# Point mutations in a minibinder against an Actinomycetes cupin

The target was the Cupin 2 conserved barrel domain-containing protein from Actinomycetes.

Target sequence: MSGEHLTVQSRIVVSGVDADGKSTIVSDSDSVVRTAQPGFTVNELWQIDSLPAKVNSESTVGTEPVLDPPNGGLVVRIAVFPPDSEFDADAYAASLDAFHGSDSHGGAGDEQAAVWHETDTVDVVTIIEGELYAVTETGETLLKPGDTFVTRGVKHIWSNRTEKPVTLVATMVSGAR

Starting binder sequence: GEEAKEEARRLARELLERQKEKSKRLYRNPKRRRDYERLRGALMNYLLRLFLKNGLPSTEVRAMIDEFDREVRA

Folding the sequences together gives this model.
């Protein structure tokens, strides 16, 4: 079934303190910053602009999705990837032909290029539902629910060889080389 | 089948050839090398998805991308 990943919405519950200094729930809502694309859906959950963070600070997730975590900080997101069988080769190729680089926005090729690249991050990725191959330059491995893959600033790609969406949580930590 | 595999290889070669001059321009300009890296990543993703969908191994993708990268950097 095409496009099942497009509708995935993540709930986020945030704690804090009330006027009396007691612990409480300060918000309980769907994540408000999400990107739904033919190749993925991402729900931005929480962003910390710098570490160490003040424990009572607000998330800095803005109104627009970002691709990389802030320098010196991190971002937490839920990502959902459709089956590889939903890949539209002609549409993807057309997007790559239109790709012009940093001054081009909104093109599928530009967004796909941002997904596959070597990043200056340490990414901790845990599968929540479904299965996903993590593909590196020299090999690949299948990840199942509860499995964790740590990218240490290396080239990788995700491959969903099933017929259903895969859901994962990613914490992307700004790093240095 | 084998006809689908050969078509996938043809599409991959044609796409890479169409992207070569743009990639060279991006790579040769130091301010645009991140754009080249992004484009190369997208090309690898295209080839990987195309090949796996058609029963071709991911190792062929690596070989094609490595050759392309060498030509761009030459």
């Amino acid at each position: 079934m095409s496009g099942e990943h497009l509708t995935v919405q993540s709930r986020i519950v945030v704690s804090g303190v009330d006027a009396d200094g007691k612990s409480t729930i300060v918000s309980d809502s769907d994540s408000v910053v999400r990107t739904a694309q033919p190749g993925f859906t991402v729900n931005e959950l929480w962003q910390i602009d710098s570490l160490p963070a003040k424990v009572n600070s607000e998330s800095t997730v803005g109104t627009e999705p970002v691709l990389d975590p802030p320098n010196g900080g991190l971002v937490v997101r839920i990502a959902v990837f459709p089956p590889d069988s939903e890949f539209d080769a002609d549409a993807y190729a057309a997007s790559l032909d239109a790709f012009h680089g940093s001054d081009s926005h909104g093109g599928a090729g530009d967004e796909q290029a941002a997904v596959w690249h070597e990043t200056d991050t340490v990414d901790v990725v845990t599968i929540i539902e479904g299965e996903l191959y993590a593909v590196t330059e020299t090999g690949e491995t299948l990840l199942k629910p509860g499995d964790t893959f740590v990218t240490r600033g290396v080239k990788h790609i995700w491959s969903n060889r099933t017929e259903k969406p895969v859901t994962l949580v990613a914490t992307m930590v700004s790093g240095a080389r | 089948g084998e006809e689908a595999k050969e078509e996938a290889r043809r599409l991959a070669r044609e796409l890479l050839e169409r992207q070569k001059e743009k990639s060279k321009r991006l790579y040769r300009n130091p301010k645009r090398r991140r754009d080249y890296e992004r484009l190369r990543g997208a090309l690898m993703n295209y080839l990987l998805r195309l090949f796996l969908k058609n029963g071709l191994p991911s190792t062929e993708v690596r070989a094609m991308i490595d050759e392309f990268d060498r030509e761009v950097r030459a």

All structures and changes in binding were predicted by computation, and none was measured in the laboratory.

## 1. Y46E

Predicted binding to the target was reduced after Y46E. Tyr46, in the binder's second helix, had rested against target residues Phe87, Ala89, Tyr92, Ala93 and Leu96. The glutamate variant could not be placed reliably on the target, but a carboxylate was probably a poor substitute for a ring in this largely nonpolar patch. The starting sequence remained the working design.

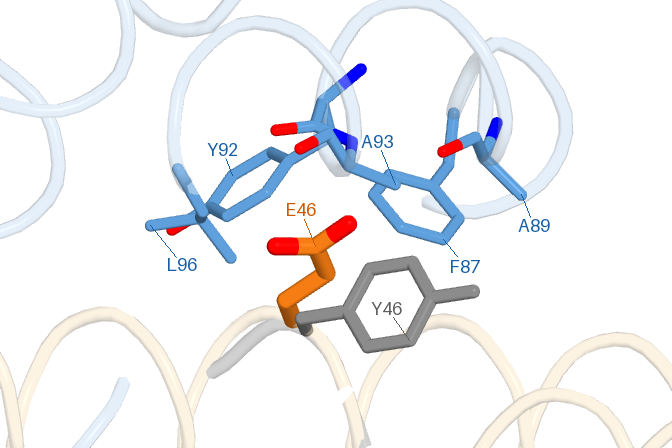
Y46E overlaid on the earlier design's pose, with the old side chain in gray, the new one in orange, and target residues Phe87, Ala89, Tyr92, Ala93 and Leu96 in blue. The close-ups each come from a single predicted structure, whose polar contacts are dashed; some don't hold up in repeat predictions, and the text doesn't count them.

## 2. Y46K

With Y46K, the modelled association with the target deteriorated. The same aromatic ring was removed, and again no dependable binding geometry emerged. Since both charges fared poorly, the patch around target Tyr92 appeared to favor an uncharged ring. Tyr46 was retained.

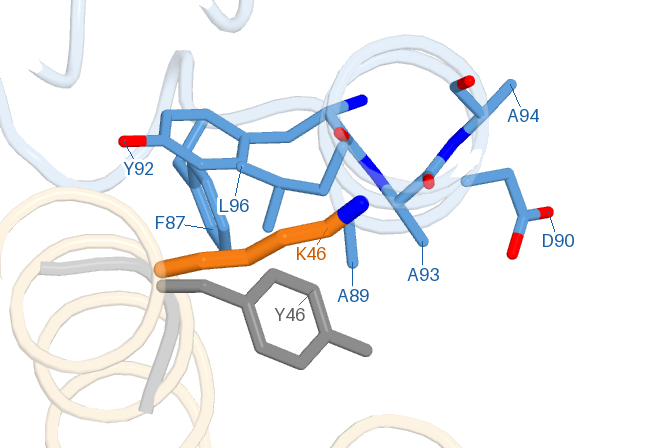
Y46K overlaid on the earlier design's pose, near target Phe87, Tyr92 and Leu96.

## 3. R62F

When R62F was applied to the binder, predicted binding went up. Arg62, in the third helix, had formed a hydrogen bond to the backbone of target Glu137. Phenylalanine instead lay against target Val135, Thr136 and Glu137, suggesting that covering this surface with a nonpolar ring was worth more than the polar contact. The mutation entered the working design.

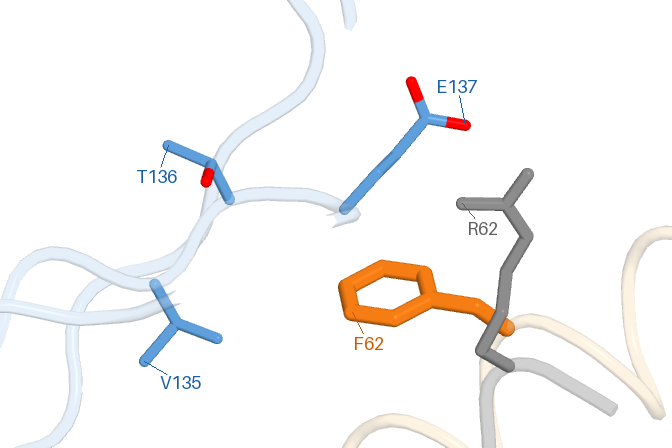
R62F beside target Val135, Thr136 and Glu137.

## 4. Q19S

With Q19S, the modelled complex seemed much more loosely bound. Gln19, in the binder's first helix, had been hydrogen-bonded to target Asp97, whereas serine only grazed target His100. Binder Lys22 also lost its bond to the backbone of target Leu96. Serine was probably too short to reach the aspartate, and Gln19 was kept.

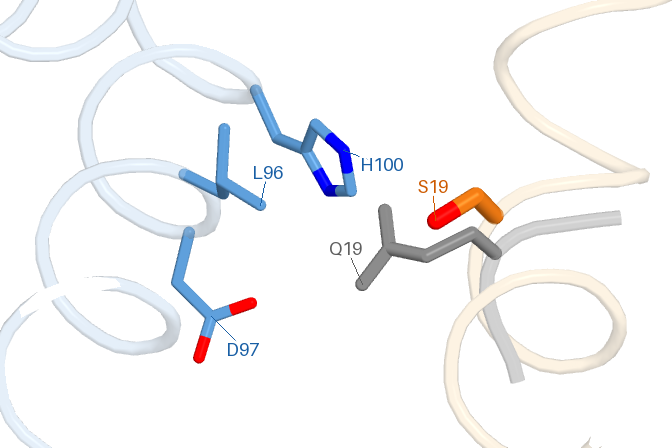
Q19S with target Leu96, Asp97 and His100.

## 5. L15K

The L15K variant showed far poorer predicted binding. Leu15, in the binder's first helix, had made only glancing contact with target Ala93, Leu96 and Asp97, and the placement of the lysine variant was uncertain. Such light contacts did not explain so large a loss, although leucine may have helped to position the helix. The mutation was dropped.

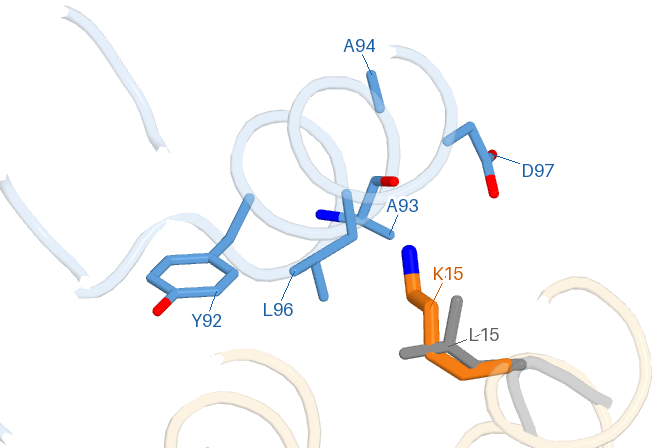
L15K overlaid on the earlier design's pose, near target Ala93, Leu96 and Asp97.

## 6. A42Q

Predicted binding to the target was greatly improved after A42Q. Ala42, in the binder's second helix, had sat against target Gln112. Glutamine contacted target Leu96 instead, and binder Lys53 gained a contact with target Asp84. The longer side chain plausibly filled space that a methyl group had left open beside the target helix. A42Q joined R62F in the working design.

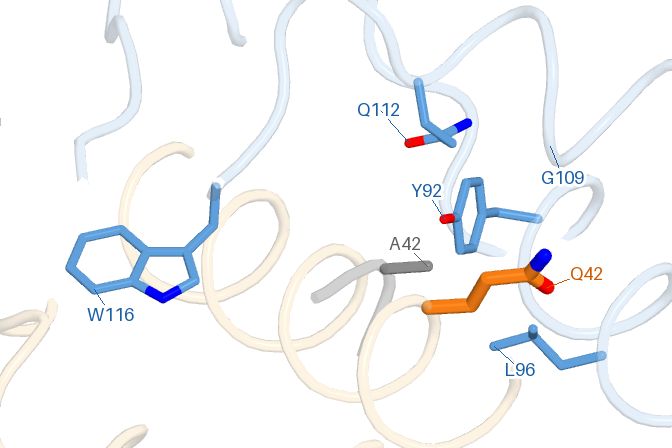
A42Q among target Tyr92, Leu96, Gly109, Gln112 and Trp116.

## 7. Y46W

With Y46W, the computed association weakened. Tryptophan preserved the packing against target Ala89, Tyr92, Ala93 and Leu96 and added a hydrogen bond to the Ala89 backbone, while binder Asp35 gained one to the backbone of target Ser102. However, the ring no longer met target Phe87. The shape of tyrosine thus seemed to matter beyond aromatic character alone, and it was retained.

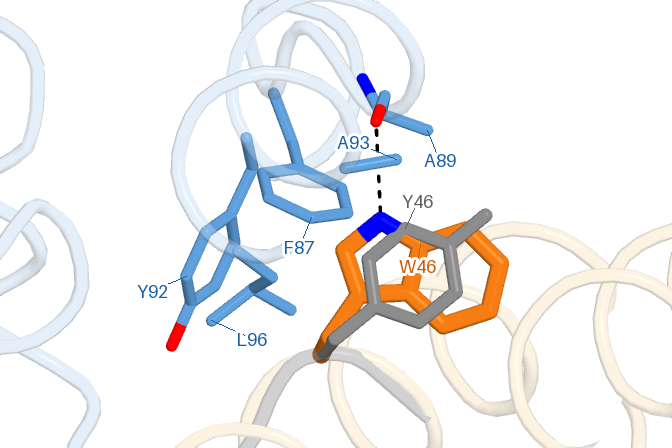
Y46W with target Phe87, Ala89, Tyr92, Ala93 and Leu96.

## 8. L15Y

When L15Y was introduced, predicted binding fell sharply. Where leucine had only brushed the target, tyrosine pressed against target Ala93 and hydrogen-bonded to Asp97. Binder Lys22, Leu39 and Gln42 gained contacts with target His100. Meanwhile, Lys22 lost its bonds to the target backbone at Leu96 and Phe99, and binder Arg32 lost its bond at His100. The bulky ring may have pushed the interface into a less favorable arrangement despite the new contacts. Leu15 stayed.

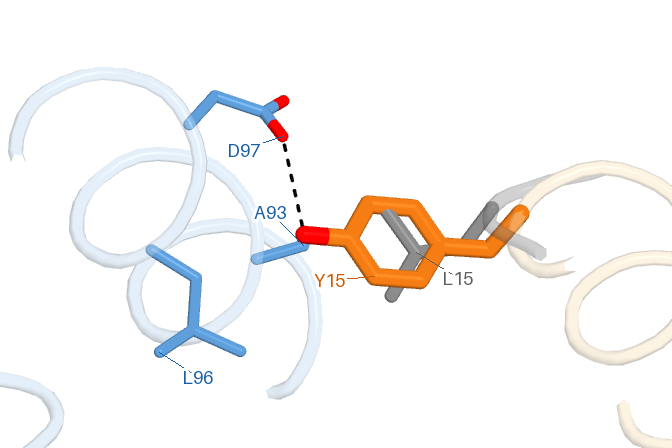
L15Y beside target Ala93, Leu96 and Asp97.

## 9. K22L

With K22L, the complex was predicted to be far more loosely bound. Lys22, in the binder's first helix, had donated hydrogen bonds to the backbone of target Leu96 and Phe99. Leucine, whose side chain has no donor, leaned on target His100 instead. Binder Arg32 switched its backbone bond from target His100 to Gly101, and binder Asp35 came near the similarly charged target Asp103. The lost bonds and this repulsion probably both contributed, and the working design was unchanged.

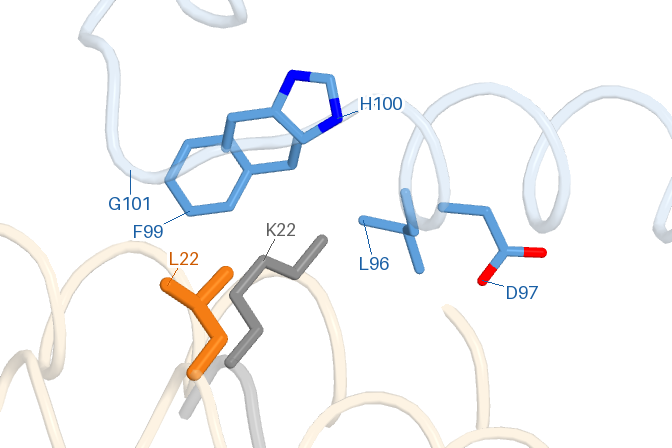
K22L near target Leu96, Phe99, His100 and Gly101.

## 10. R38K

The R38K variant showed essentially unchanged predicted binding. Arg38, in the binder's second helix, had scarcely reached target His105, while lysine settled against target Phe99. The exchange preserved a long, positively charged side chain, which may explain why it was tolerated. It was not carried forward.

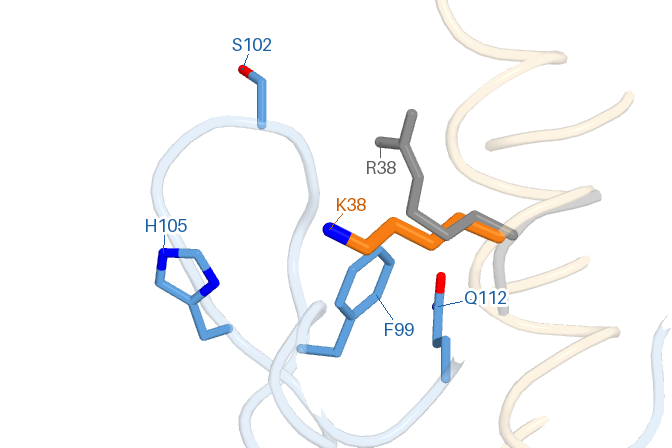
R38K with target Phe99, Ser102, His105 and Gln112.

## 11. K22H

Computed binding to the target was reduced after K22H. Histidine contacted target His100 and bonded to its backbone, in place of the bonds from lysine to target Leu96 and Phe99. Binder Arg32, Asp35 and Leu39 lost contacts with target His100, Gly101 and Phe99, respectively. Hydrogen-bonding ability apparently did not suffice without the reach or charge of lysine, so Lys22 remained.

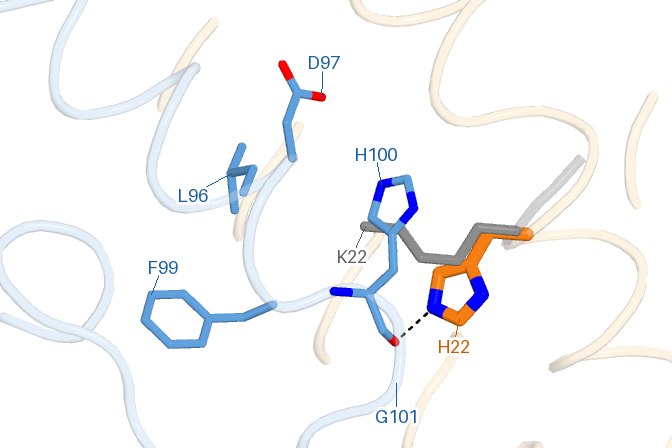
K22H beside target Leu96, Phe99, His100 and Gly101.

## 12. R32S

With R32S, the modelled association seemed to hold. Arg32, in a binder loop, had bonded to the backbone of target His100, whereas serine made no persistent contact. Binder Asp35 gained packing against target Phe99 and Ser102 and a hydrogen bond to the Ser102 backbone. Either these gains compensated or the arginine had contributed little. The working design kept Arg32.

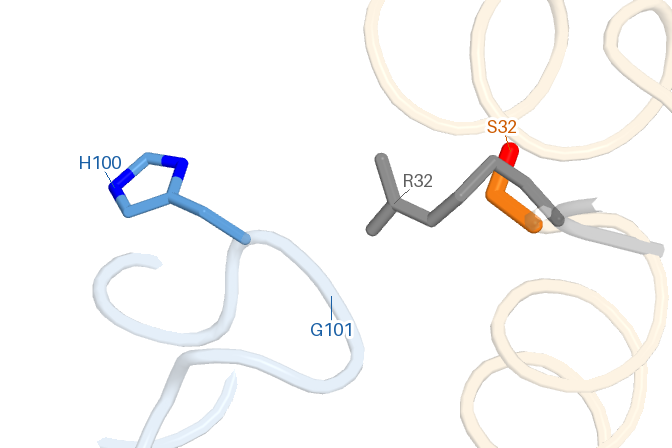
R32S near target His100 and Gly101.

## 13. R18M

When R18M was applied, predicted binding dropped steeply. Arg18, in the binder's first helix, had formed a salt bridge with target Asp97, while neutral methionine found no lasting partner. The bonds from binder Gln19 to target Asp97 and from binder Lys22 to the backbone of target Leu96 also disappeared. The salt bridge therefore appeared to support the neighboring polar network, and the mutation was discarded.

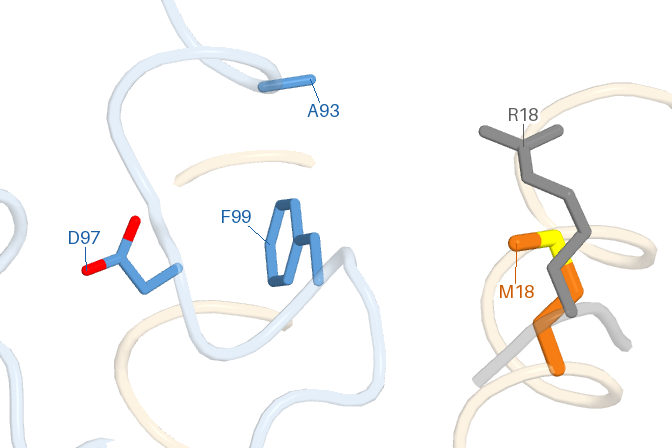
R18M with target Ala93, Asp97 and Phe99.

## 14. K22F

With K22F, the computed complex seemed more loosely bound. Phenylalanine lay against target Phe99 and His100 but could not reproduce the bonds from lysine to the target backbone. Binder Arg32 lost its bond to target His100, and binder Asp35 its contact with target Gly101. As with histidine, the loss was smaller than with leucine, perhaps because a ring offered partial compensation through packing. Lys22 was kept.

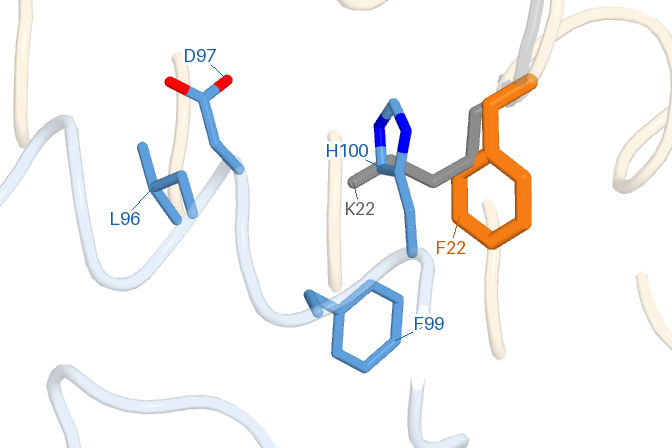
K22F among target Leu96, Asp97, Phe99 and His100.

## 15. N45V

The N45V variant showed much poorer predicted binding. Asn45, in the binder's second helix, had contacted target Val115. Valine met target Tyr92, Gln112 and Ile157 instead, and binder Arg38 gained a contact with target Phe99. These contacts did not account for the decline, though a branched, nonpolar residue may have suited the helix or its surroundings poorly. Asn45 was retained.

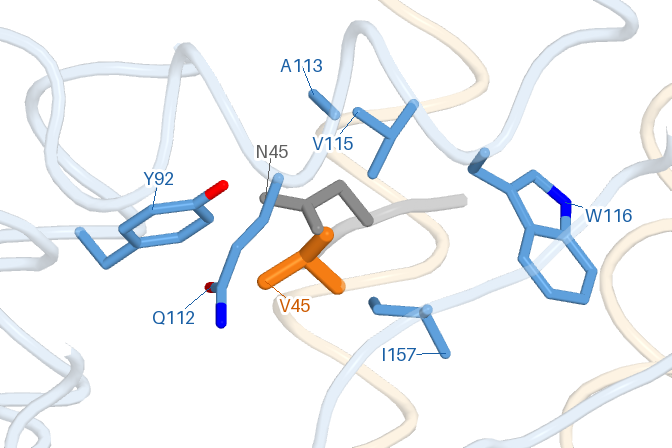
N45V near target Tyr92, Gln112, Val115 and Ile157.

## 16. S58L

Predicted binding to the target was improved after S58L. Ser58, in the binder's third helix, had skimmed target Val135 and Thr136, and leucine made only faint contact with Val135. The larger changes in this round lay elsewhere. Binder Gln42 gained a hydrogen bond to target Tyr92, binder Leu52 came to rest on target Ile157 and Ser159, and binder Asn45 left target Val115. The benefit was thus probably indirect, arising from a shift in how the binder was seated. The mutation was adopted.

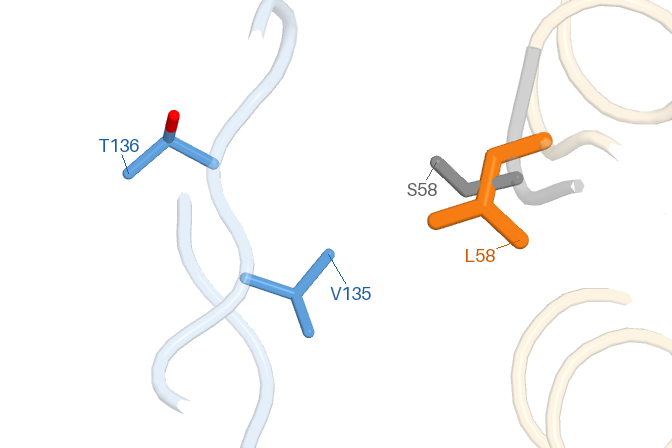
S58L beside target Val135 and Thr136.

## Final design and target preferences

The best design combined A42Q, S58L and R62F. It was predicted to bind far better than the starting sequence, and its interface was modelled with confidence.

Final binder sequence: GEEAKEEARRLARELLERQKEKSKRLYRNPKRRRDYERLRGQLMNYLLRLFLKNGLPLTEVFAMIDEFDREVRA

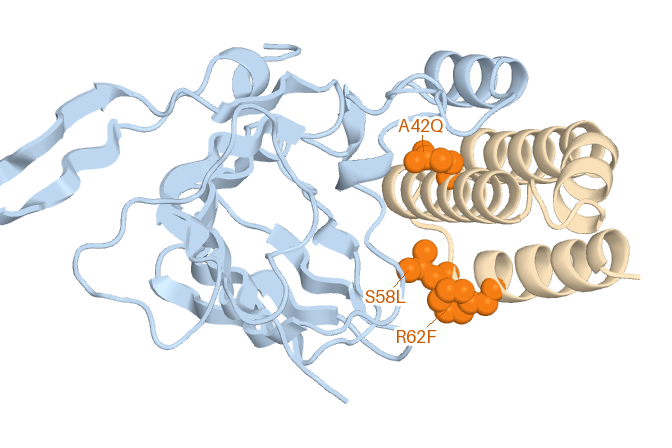
The whole final complex, with the target in pale blue, the binder in pale orange, and the side chains changed by A42Q, S58L and R62F as orange spheres.

On the binder's first helix, the predictions favored long hydrogen-bond donors: Arg18 and Gln19 for the carboxylate of target Asp97, and Lys22 for the adjacent target backbone. Beside them, leucine was preferred to lysine or tyrosine at position 15, despite its slight contact.

On the second helix, they favored Tyr46 against the nonpolar target patch spanning Phe87 to Leu96, together with the amides Gln42 and Asn45, both hydrogen-bonded to target Tyr92 in the final model. On the third helix, they favored hydrophobic residues, with Phe62 against target Trp116 and Glu137 and Leu58 near target Val135. Binder positions 32 and 38 each tolerated the substitution tested.

The changes to avoid in the binder, according to the predictions, were a charge or a larger ring at position 46, valine at 45, lysine or tyrosine at 15, and shorter or nonpolar residues at 18, 19 and 22, even where the replacement made new contacts of its own.